Substitutions in an antibody Fv modelled against a HicA family toxin

The target is a HicA family toxin from a type II toxin-antitoxin system of the Parcubacteria group. Its site takes in a helix end and the short strand after it, a loop rich in proline and aspartate, and a neighbouring stretch of helix and turn.

Target sequence: MPEEDKIQRKELWRSLNNVRQGDWEKAGKRLGLDVFRYYGKGDHYVIRDPAYPDPSDYRGLITTVDKALNKISNQKIFKQILNCGIPEDNIWRALKMLK

Starting Fv: VH: DVQLQESGPSLVKPSQTLSLTCSVTGDVFFIFIMSWIRKFPGNRLEYMGYVRFKGRTFYNPSLKSRISITRDTSKNQYYLDLNSVTTEDTATYYCANPHEGYWGQGTLVTVSA VL: DIVLTQSPATLSVTPGNSVSLSCRASQSVKELLHWYQQKSHESPRLLIKYASERLSGIPSRFSGSGSGTDFTLSINSVETEDFGMYFCQQSNSLPYTFGGGTKLEIK

Predicted complex (target, then binder):
């Protein structure tokens, strides 16, 4: 990866404080993942592996996306999606943060 | 939008291997999972299996060890191989991303001596 | 395998009238039941996910209900474009299975 690209990725990582719950919902769908919304106390979305379509199947859980997000929580969500093996730049593009 | 298109022979002889290609074109962002589904004469649908982007597969036990589903990420292509076909394998074959509701147009494969 | 039984096999209706299509599962599939439409020479089109969640772009005259083993697809005020085959599909257990279909035809 060229040095300029490494600097850009660091800057994107620092700007994750701007990502909201709806951005993750759209990103999950763009990545072909299952996205479920749960209403009630602390409304949230669950992003799941479509190979496990049963929402109660623990093997399909990738991450939860709470309504109140900050940089640290967004970085955690990003890492959890990355950990299922999706290429990093596809996640940035799904967030509309990279061309 | 995303377009899926099946291609391959329309006629296969018994005992041969049926090989189909699913080509993905259009505004494709990322495909996490691709499935193969077939429709028999008489409108019976059968889920054949899937391949995930990391290569892990599921195969319907009804197809035992006859089925193989693979992919080539550099070409945005997915493949179905079905070995040792009989006339009972005559069907319209679809590739599909059922999570997103995308289906190919389907290709009829006839197995006949 | 989970067997899905659709009834009736054929449903004749005059446009403007409402219909209900039944899908019964041989064991509980919770809410993991989905509905497809397939017209002649076309690919299946996903209408309803998870028993009742209508996909974007699907007309509001389509609705789904049920859980467990008994499911219904309802079409209020059938339009001529609605004629064709309808299939239910379960995703509770692999392999996923489909119902035998209901043909919706003009009376």
């Amino acid at each position: 990866m060229p040095e300029e690209d490494k600097i850009q990725r660091k800057e994107l990582w620092r700007s994750l404080n701007n990502v909201r719950q709806g951005d993750w919902e759209k990103a999950g769908k763009r990545l072909g993942l299952d996205v479920f919304r749960y209403y009630g106390k602390g409304d949230h979305y669950v992003i799941r592996d479509p190979a496990y379509p049963d929402p109660s199947d623990y093997r399909g859980l990738i991450t939860t996306v709470d309504k109140a997000l900050n940089k640290i929580s967004n970085q955690k969500i990003f890492k959890q999606i990355l950990n299922c093996g999706i290429p990093e730049d596809n996640i940035w593009r799904a967030l509309k943060m990279l061309k | 939008d995303v377009q899926l298109q099946e291609s391959g022979p329309s006629l296969v002889k018994p005992s041969q291997t049926l090989s189909l290609t699913c080509s993905v074109t259009g505004d494709v962002f990322f495909i996490f999972i691709m499935s193969w589904i077939r429709k028999f004469p008489g409108n019976r649908l059968e889920y054949m299996g899937y391949v995930r982007f990391k290569g892990r597969t599921f195969y319907n036990p009804s197809l035992k060890s006859r089925i193989s589903i693979t992919r080539d990420t550099s070409k945005n292509q997915y493949y179905l191989d079905l070995n040792s076909v009989t006339t009972e394998d005559t069907a319209t074959y679809y590739c599909a991303n059922p999570h997103e509701g995308y289906w190919g147009q389907g290709t009829l494969v006839t197995v006949s001596a | 395998d989970i067997v899905l039984t659709q009834s009736p096999a054929t449903l004749s209706v005059t446009p403007g009238n409402s219909v209900s299509l039944s899908c019964r599962a041989s064991q509980s599939v919770k809410e993991l039941l989905h509905w497809y439409q397939q017209k002649s020479h076309e690919s299946p089109r996903l209408l309803i996910k998870y028993a009742s969640e209508r996909l974007s772009g699907i007309p509001s005259r389509f609705s789904g209900s049920g859980s467990g083993t008994d499911f219904t697809l309802s079409i209020n005020s059938v339009e001529t474009e609605d004629f064709g085959m309808y299939f239910c599909q379960q995703s509770n257990s692999l392999p996923y299975t489909f119902g035998g279909g209901t043909k919706l035809e003009i009376k």

All structures and binding outcomes here were computed, and none was measured. HC and LC mark the binder's heavy and light chains, and residues without either label belong to the target. Numbering is sequential along each chain and follows no antibody scheme. Each trial made one substitution in the best design so far.

Trial 1 was HC Glu100Asn, in CDR-H3, where the glutamate had rested against target Gly32. In terms of predicted binding, it made the binder superior to the starting design, and it was kept. The asparagine only grazed Lys29, Gly32 and Leu33, and HC Lys54 lost contact with Gly85. Those contacts explain little, though a small neutral amide may be easier than a charge to place beside target backbone.

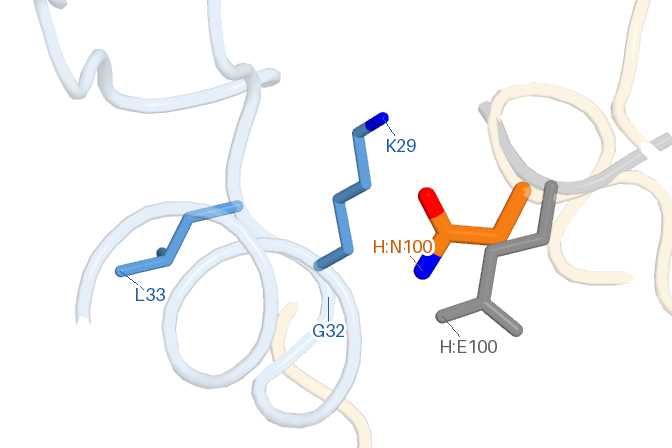
HC Glu100Asn beside target Lys29, Gly32 and Leu33, with the old side chain gray, the new one orange and target residues blue. In every panel, a dashed line is a polar contact in that particular model; some don't hold up in repeat predictions, and the text doesn't count them.

Trial 2, HC Phe32Asn, replaced a CDR-H1 ring that lay against target Leu33, Asp49, Pro50 and Ile86. The variant's computed binding paralleled the best design so far, so it was not adopted. The asparagine still touched Pro50 and hydrogen bonded to the backbone of Leu31 and Gly32. Polar bonds apparently made up for the lost nonpolar contact.

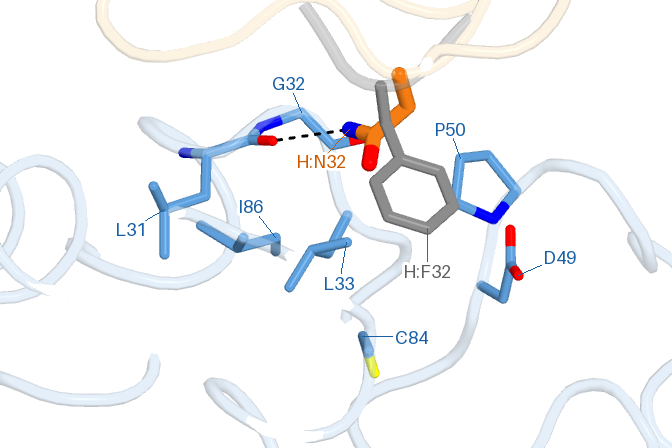
HC Phe32Asn with target Leu31, Gly32, Leu33, Asp49, Pro50 and Ile86.

Trial 3 was LC Leu32Pro, at a CDR-L1 leucine that leaned on target Asp54. It was predicted to make a far looser binder and was dropped. The proline just brushed Pro53, while LC Tyr50 lost its hydrogen bond to the Pro53 backbone and HC His99 came away from Pro50. Proline has less reach and restricts the backbone, so it may have disturbed the fit around this target loop.

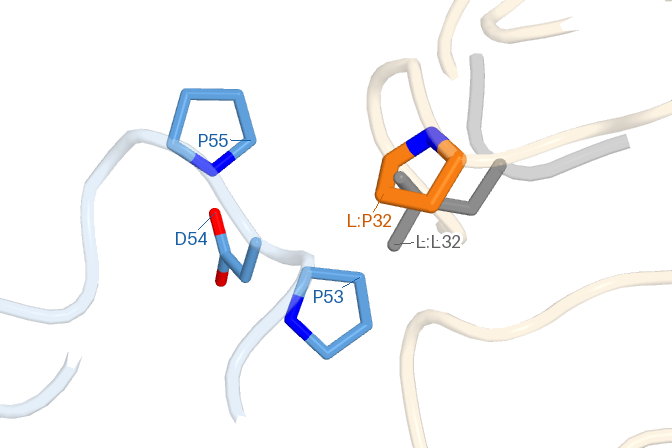
LC Leu32Pro with target Pro53, Asp54 and Pro55.

Trial 4, HC Phe32Tyr, returned to the ring lying on target Leu33, Asp49, Pro50 and Ile86. Introducing it raised the predicted affinity, and it was carried forward. Tyrosine kept those contacts, reached Cys84, hydrogen bonded to Asp49 and made a backbone-to-backbone bond with Leu31. Nearby, HC Val2 and HC Val28 settled on Arg30, and HC Asp27 formed a salt bridge with Lys96. The benefit could have come from the hydroxyl, from a shift in how CDR-H1 sat, or from both.

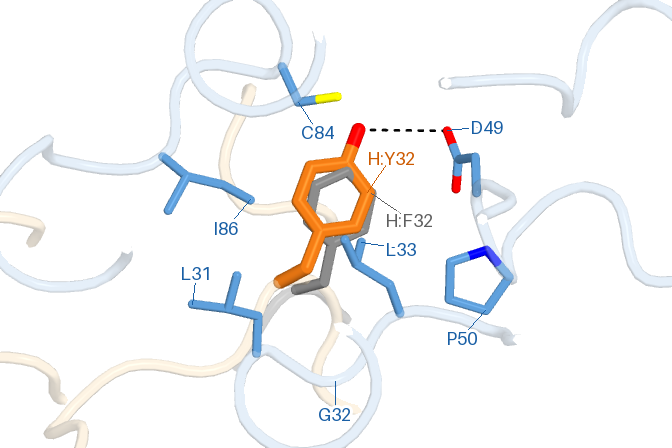
HC Phe32Tyr with target Leu31, Leu33, Asp49, Pro50, Cys84 and Ile86.

Trial 5 was HC Ile33Leu, next door, where the isoleucine contacted target Pro50 and Ala51. The binder was expected to bind more avidly than the best design so far, and the leucine stayed. It touched the same residues, but HC Asp27 gained a salt bridge with Arg30 and HC Val28 reached Arg93. Meanwhile HC Tyr32 lost its bond to Asp49, and HC His99 lost its bonds to the target backbone. Moving the side chain's branch point perhaps let the loop seat better overall.

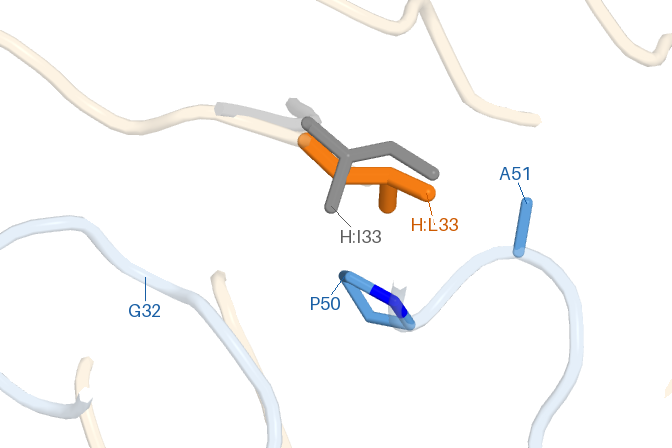
HC Ile33Leu with target Gly32, Pro50 and Ala51.

Trial 6, HC Asn97Gly, removed a CDR-H3 side chain at a position that lay against target Gly32 and hydrogen bonded to its backbone. This was a predicted loss for binding and was discarded. Glycine made no lasting target contact, and HC Val2 and HC Asp27 came off Arg30. The asparagine probably served as an anchor that also helped position its neighbours.

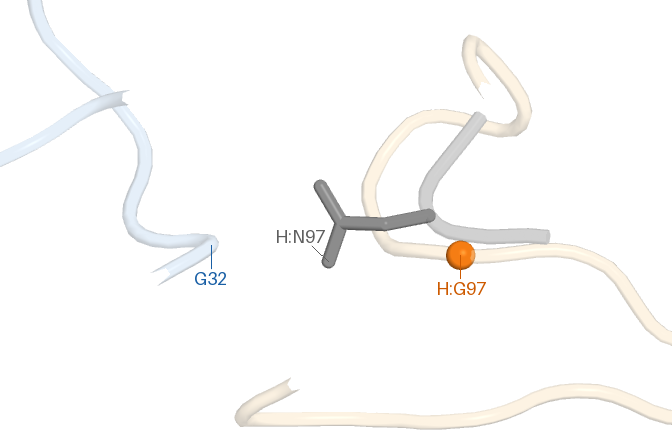
HC Asn97Gly with target Gly32.

Trial 7 was the reversion HC Tyr32Phe. The tyrosine had been touching target Leu33, Asp49, Pro50, Cys84 and Ile86, with its backbone bonded to Leu31. For modelled binding, the reversion left the binder on par with the best design so far, and tyrosine remained. Phenylalanine reproduced all those contacts. With HC Leu33 present the Asp49 hydrogen bond was already gone, so the hydroxyl seemingly had little left to contribute. A substitution's value can depend on its neighbours.

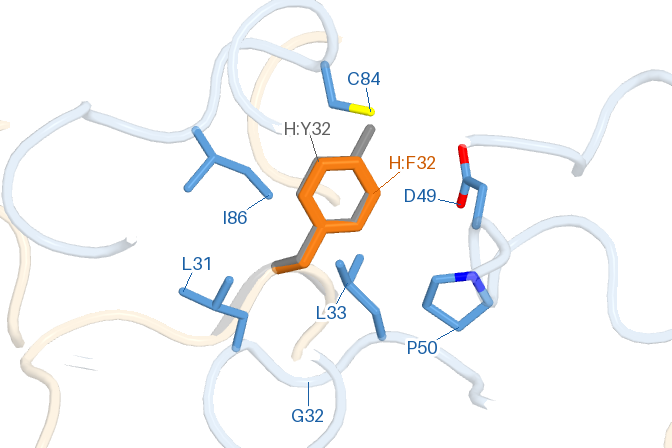
HC Tyr32Phe with target Leu31, Leu33, Asp49, Pro50, Cys84 and Ile86.

Trial 8, LC Tyr50Trp, changed a CDR-L2 residue that sat on target Phe36 and Pro55 and hydrogen bonded to the Pro53 backbone. Its predicted binding matched the best design so far, and it was not taken up. Tryptophan retained only the Phe36 contact. HC Tyr50 and HC Arg56 picked up Ala51 and Tyr52, while HC Asp27 lost its Arg30 salt bridge, so gains and losses may have cancelled.

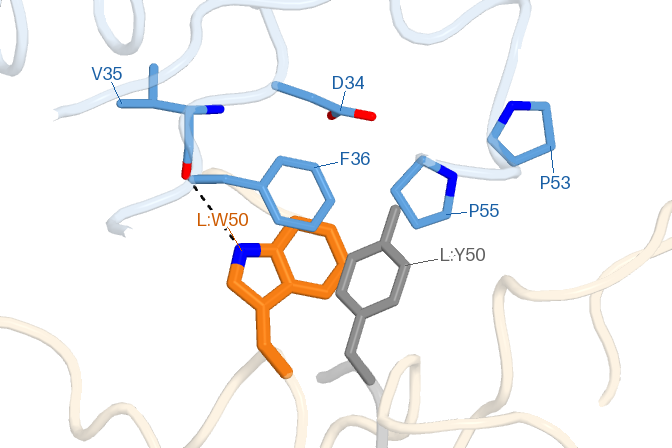
LC Tyr50Trp with target Phe36, Pro53 and Pro55.

Trial 9 was HC Phe30Gln, at a CDR-H1 ring nestled against target Leu31, Ile86, Pro87 and Asn90. The modelled binder was neither tighter nor looser, and phenylalanine was retained. Glutamine touched only Asn90, with a backbone hydrogen bond to it. HC Val28 and HC Phe29 also engaged Asn90, and HC Tyr32 regained its bond to Asp49, which plausibly offset giving up the hydrophobic patch.

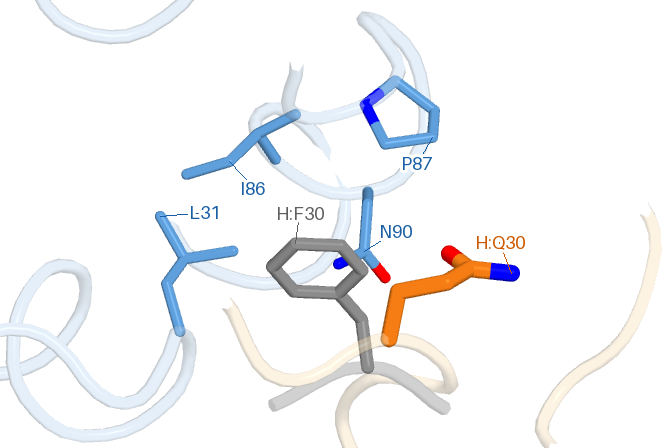
HC Phe30Gln with target Leu31, Ile86, Pro87 and Asn90.

Trial 10, LC Ser91Glu, altered a CDR-L3 serine in contact with target Pro53. Introducing it kept the computed affinity about where it was, so the serine stayed. Glutamate also lay on Pro53, and HC His99 gained a hydrogen bond to Asp34. The new charge found no salt bridge partner on the target, which may be why it added nothing.

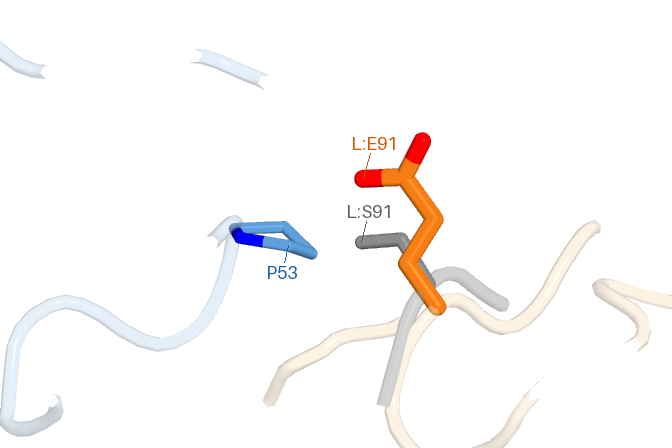
LC Ser91Glu with target Pro53.

Trial 11 was HC Asn100Arg. By then the asparagine was resting on target Lys29 and hydrogen bonding to the Leu33 backbone. The binder with arginine was predicted to bind far less avidly than the best design so far, and was set aside. Arginine touched Lys29 and Gly32 and bonded to the Lys29 backbone, but the Leu33 bond went, as did the hold of HC Val2 and HC Asp27 on Arg30. A long cation probably fits poorly beside Lys29 and Arg30. Since glutamate had also trailed asparagine, size may matter here as well as charge.

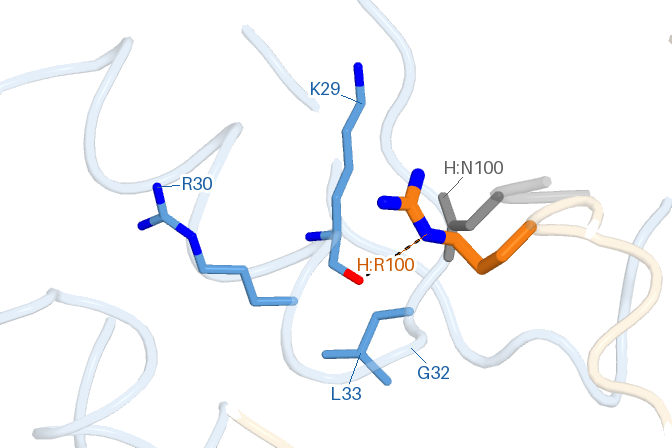
HC Asn100Arg with target Lys29, Arg30, Gly32 and Leu33.

Trial 12, HC Asn97Lys, again replaced the asparagine bonded to the backbone of target Gly32. It was a large predicted loss for binding and was not kept. Lysine still touched Gly32 and even formed a salt bridge with Asp34, but the backbone bond disappeared, along with the HC Val2 and HC Asp27 contacts on Arg30. The new ion pair apparently could not pay for fitting in a longer side chain.

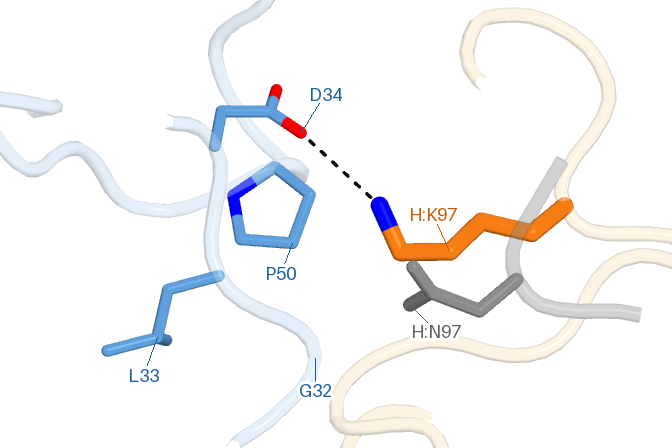
HC Asn97Lys with target Gly32, Leu33, Asp34 and Pro50.

Trial 13, HC Asn97Tyr, put a ring in place of that same Gly32 contact. In predicted binding it made the binder far inferior to the best design so far, and asparagine remained. Tyrosine preserved both the contact and a hydrogen bond to the Gly32 backbone, yet HC Val2 and HC Asp27 again left Arg30, and HC Phe29 moved onto it. Taken with glycine and lysine, this suggested that the position needs a hydrogen bond from a compact side chain, with bulk costing more than a gap.

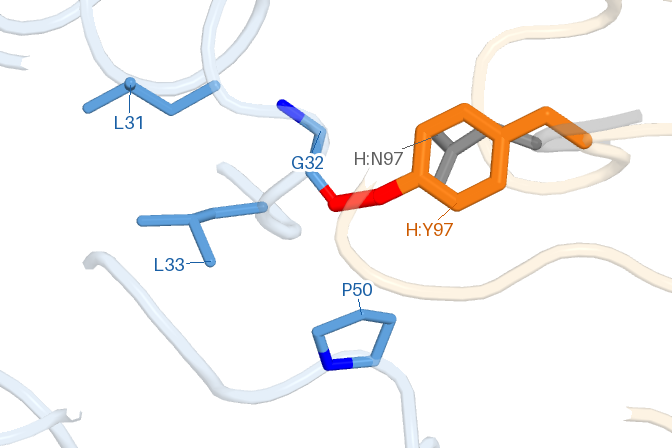
HC Asn97Tyr with target Leu31, Gly32, Leu33 and Pro50.

Trial 14 was HC Ile31Asp, at a CDR-H1 isoleucine that also lay against target Gly32. The variant's modelled binding fell far short of the best design so far, and it was dropped. Aspartate hardly reached Leu31 and Gly32. HC Phe30 gained backbone bonds to Arg30 and Gly32, but HC Asn97 lost Gly32 and HC Val2 lost Arg30. A carboxylate is likely unwelcome near the exposed carbonyls of a helix end, and the loop seems to have rearranged.

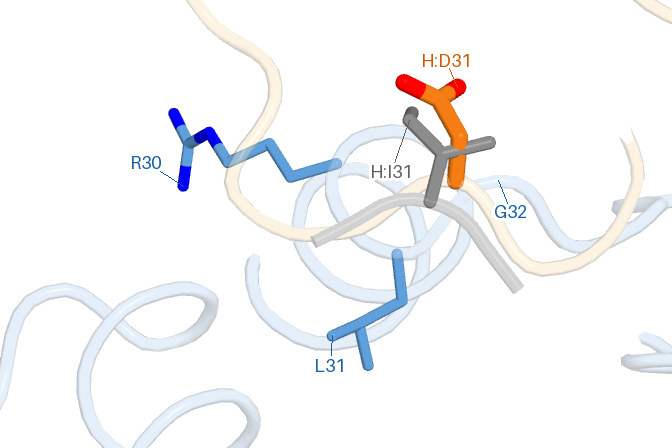
HC Ile31Asp with target Arg30, Leu31 and Gly32.

Trial 15, HC Phe53Tyr, added a hydroxyl to a CDR-H2 ring resting on target Pro87. It was predicted to make the binder neither tighter nor looser, and was not adopted. The tyrosine lay on Gly85 instead and made no hydrogen bond, apparently swapping one modest contact for another.

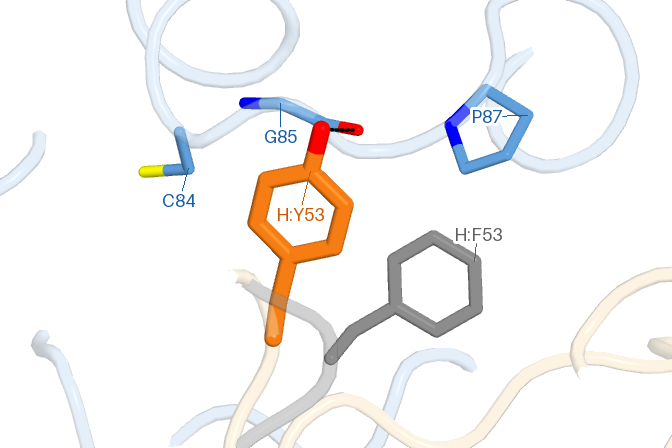
HC Phe53Tyr with target Cys84, Gly85 and Pro87.

Trial 16 repeated LC Leu32Pro in the updated design, where the leucine touched target Pro53 and Asp54. Introducing it sharply lowered the predicted affinity, so leucine stayed. Proline contacted only Pro55, and the return of the bond from HC Tyr32 to Asp49 did not rescue it. The same result in both backgrounds pointed to a local problem of reach or backbone shape.

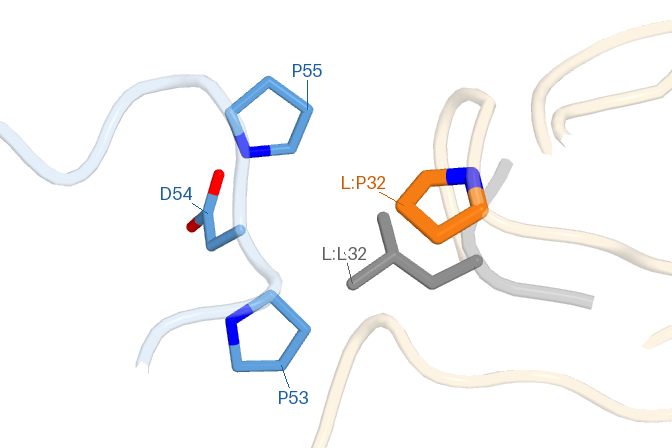
LC Leu32Pro with target Pro53, Asp54 and Pro55.

Trial 17 was HC Phe29Arg, at a CDR-H1 ring that only skimmed target Asn90. The binder was expected to bind about as avidly as the best design so far, which stood unchanged. Arginine hydrogen bonded to the Lys99 backbone but lay against the like-charged Arg93. HC Asp1 gained a salt bridge with Lys96 while HC Asp27 lost the one with Arg30, so this looked like an even trade.

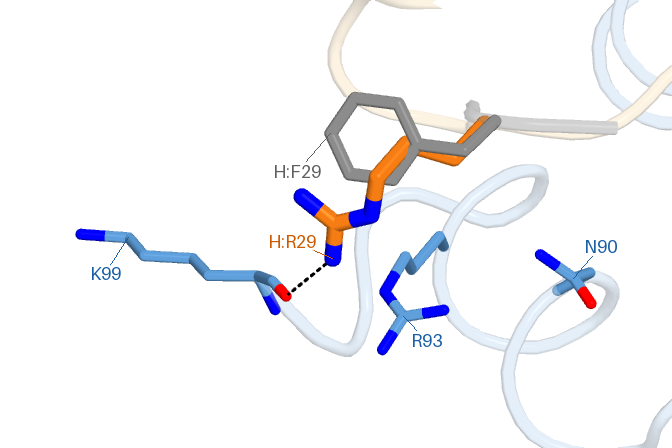
HC Phe29Arg with target Asn90, Arg93 and Lys99.

The best design overall was the one from trial 5, carrying HC Phe32Tyr/Ile33Leu/Glu100Asn. It was predicted to bind far better than the starting Fv, with a confidently modelled interface.

Final Fv: VH: DVQLQESGPSLVKPSQTLSLTCSVTGDVFFIYLMSWIRKFPGNRLEYMGYVRFKGRTFYNPSLKSRISITRDTSKNQYYLDLNSVTTEDTATYYCANPHNGYWGQGTLVTVSA VL: DIVLTQSPATLSVTPGNSVSLSCRASQSVKELLHWYQQKSHESPRLLIKYASERLSGIPSRFSGSGSGTDFTLSINSVETEDFGMYFCQQSNSLPYTFGGGTKLEIK

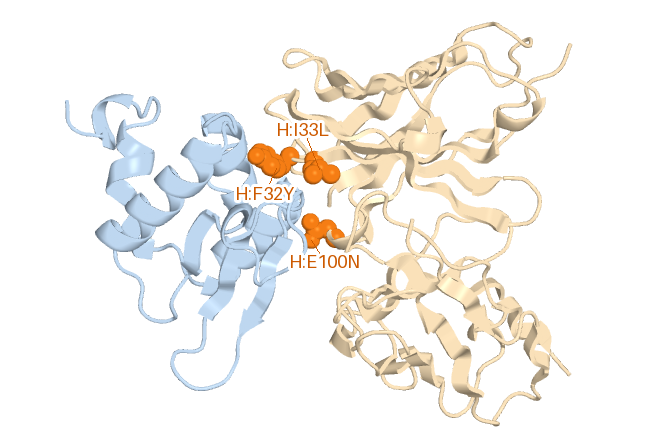
The whole final complex, with the target pale blue, the binder pale orange and the side chains that differ from the start as orange spheres.

The predictions favor a binder that fits closely around the target backbone from Lys29 to Leu33. That means compact, neutral hydrogen bonders at HC 97 and HC 100, asparagine being the best tried at both, and a nonpolar side chain such as isoleucine at HC 31. They favor leucine at HC 33 over target Pro50 and Ala51, and leucine at LC 32 against Pro53 and Asp54. Tyrosine at HC 32 covered the patch around target Leu33, Pro50 and Ile86, though phenylalanine did as well once HC Leu33 was present. Salt bridges bordered this core, from HC Asp27 to Arg30 and Lys96, HC Arg52 to Asp49 and LC Lys30 to Asp54, but none was tested by replacing its own residue.

HC 29, HC 30, HC 53, LC 50 and LC 91 each tolerated the one substitution tried, without predicted gain. The things to avoid, on these predictions, are bulk or glycine at HC 97, long charged side chains at HC 100, aspartate at HC 31 and proline at LC 32. A new salt bridge or hydrogen bond did not make up for disturbing the fit around target Gly32.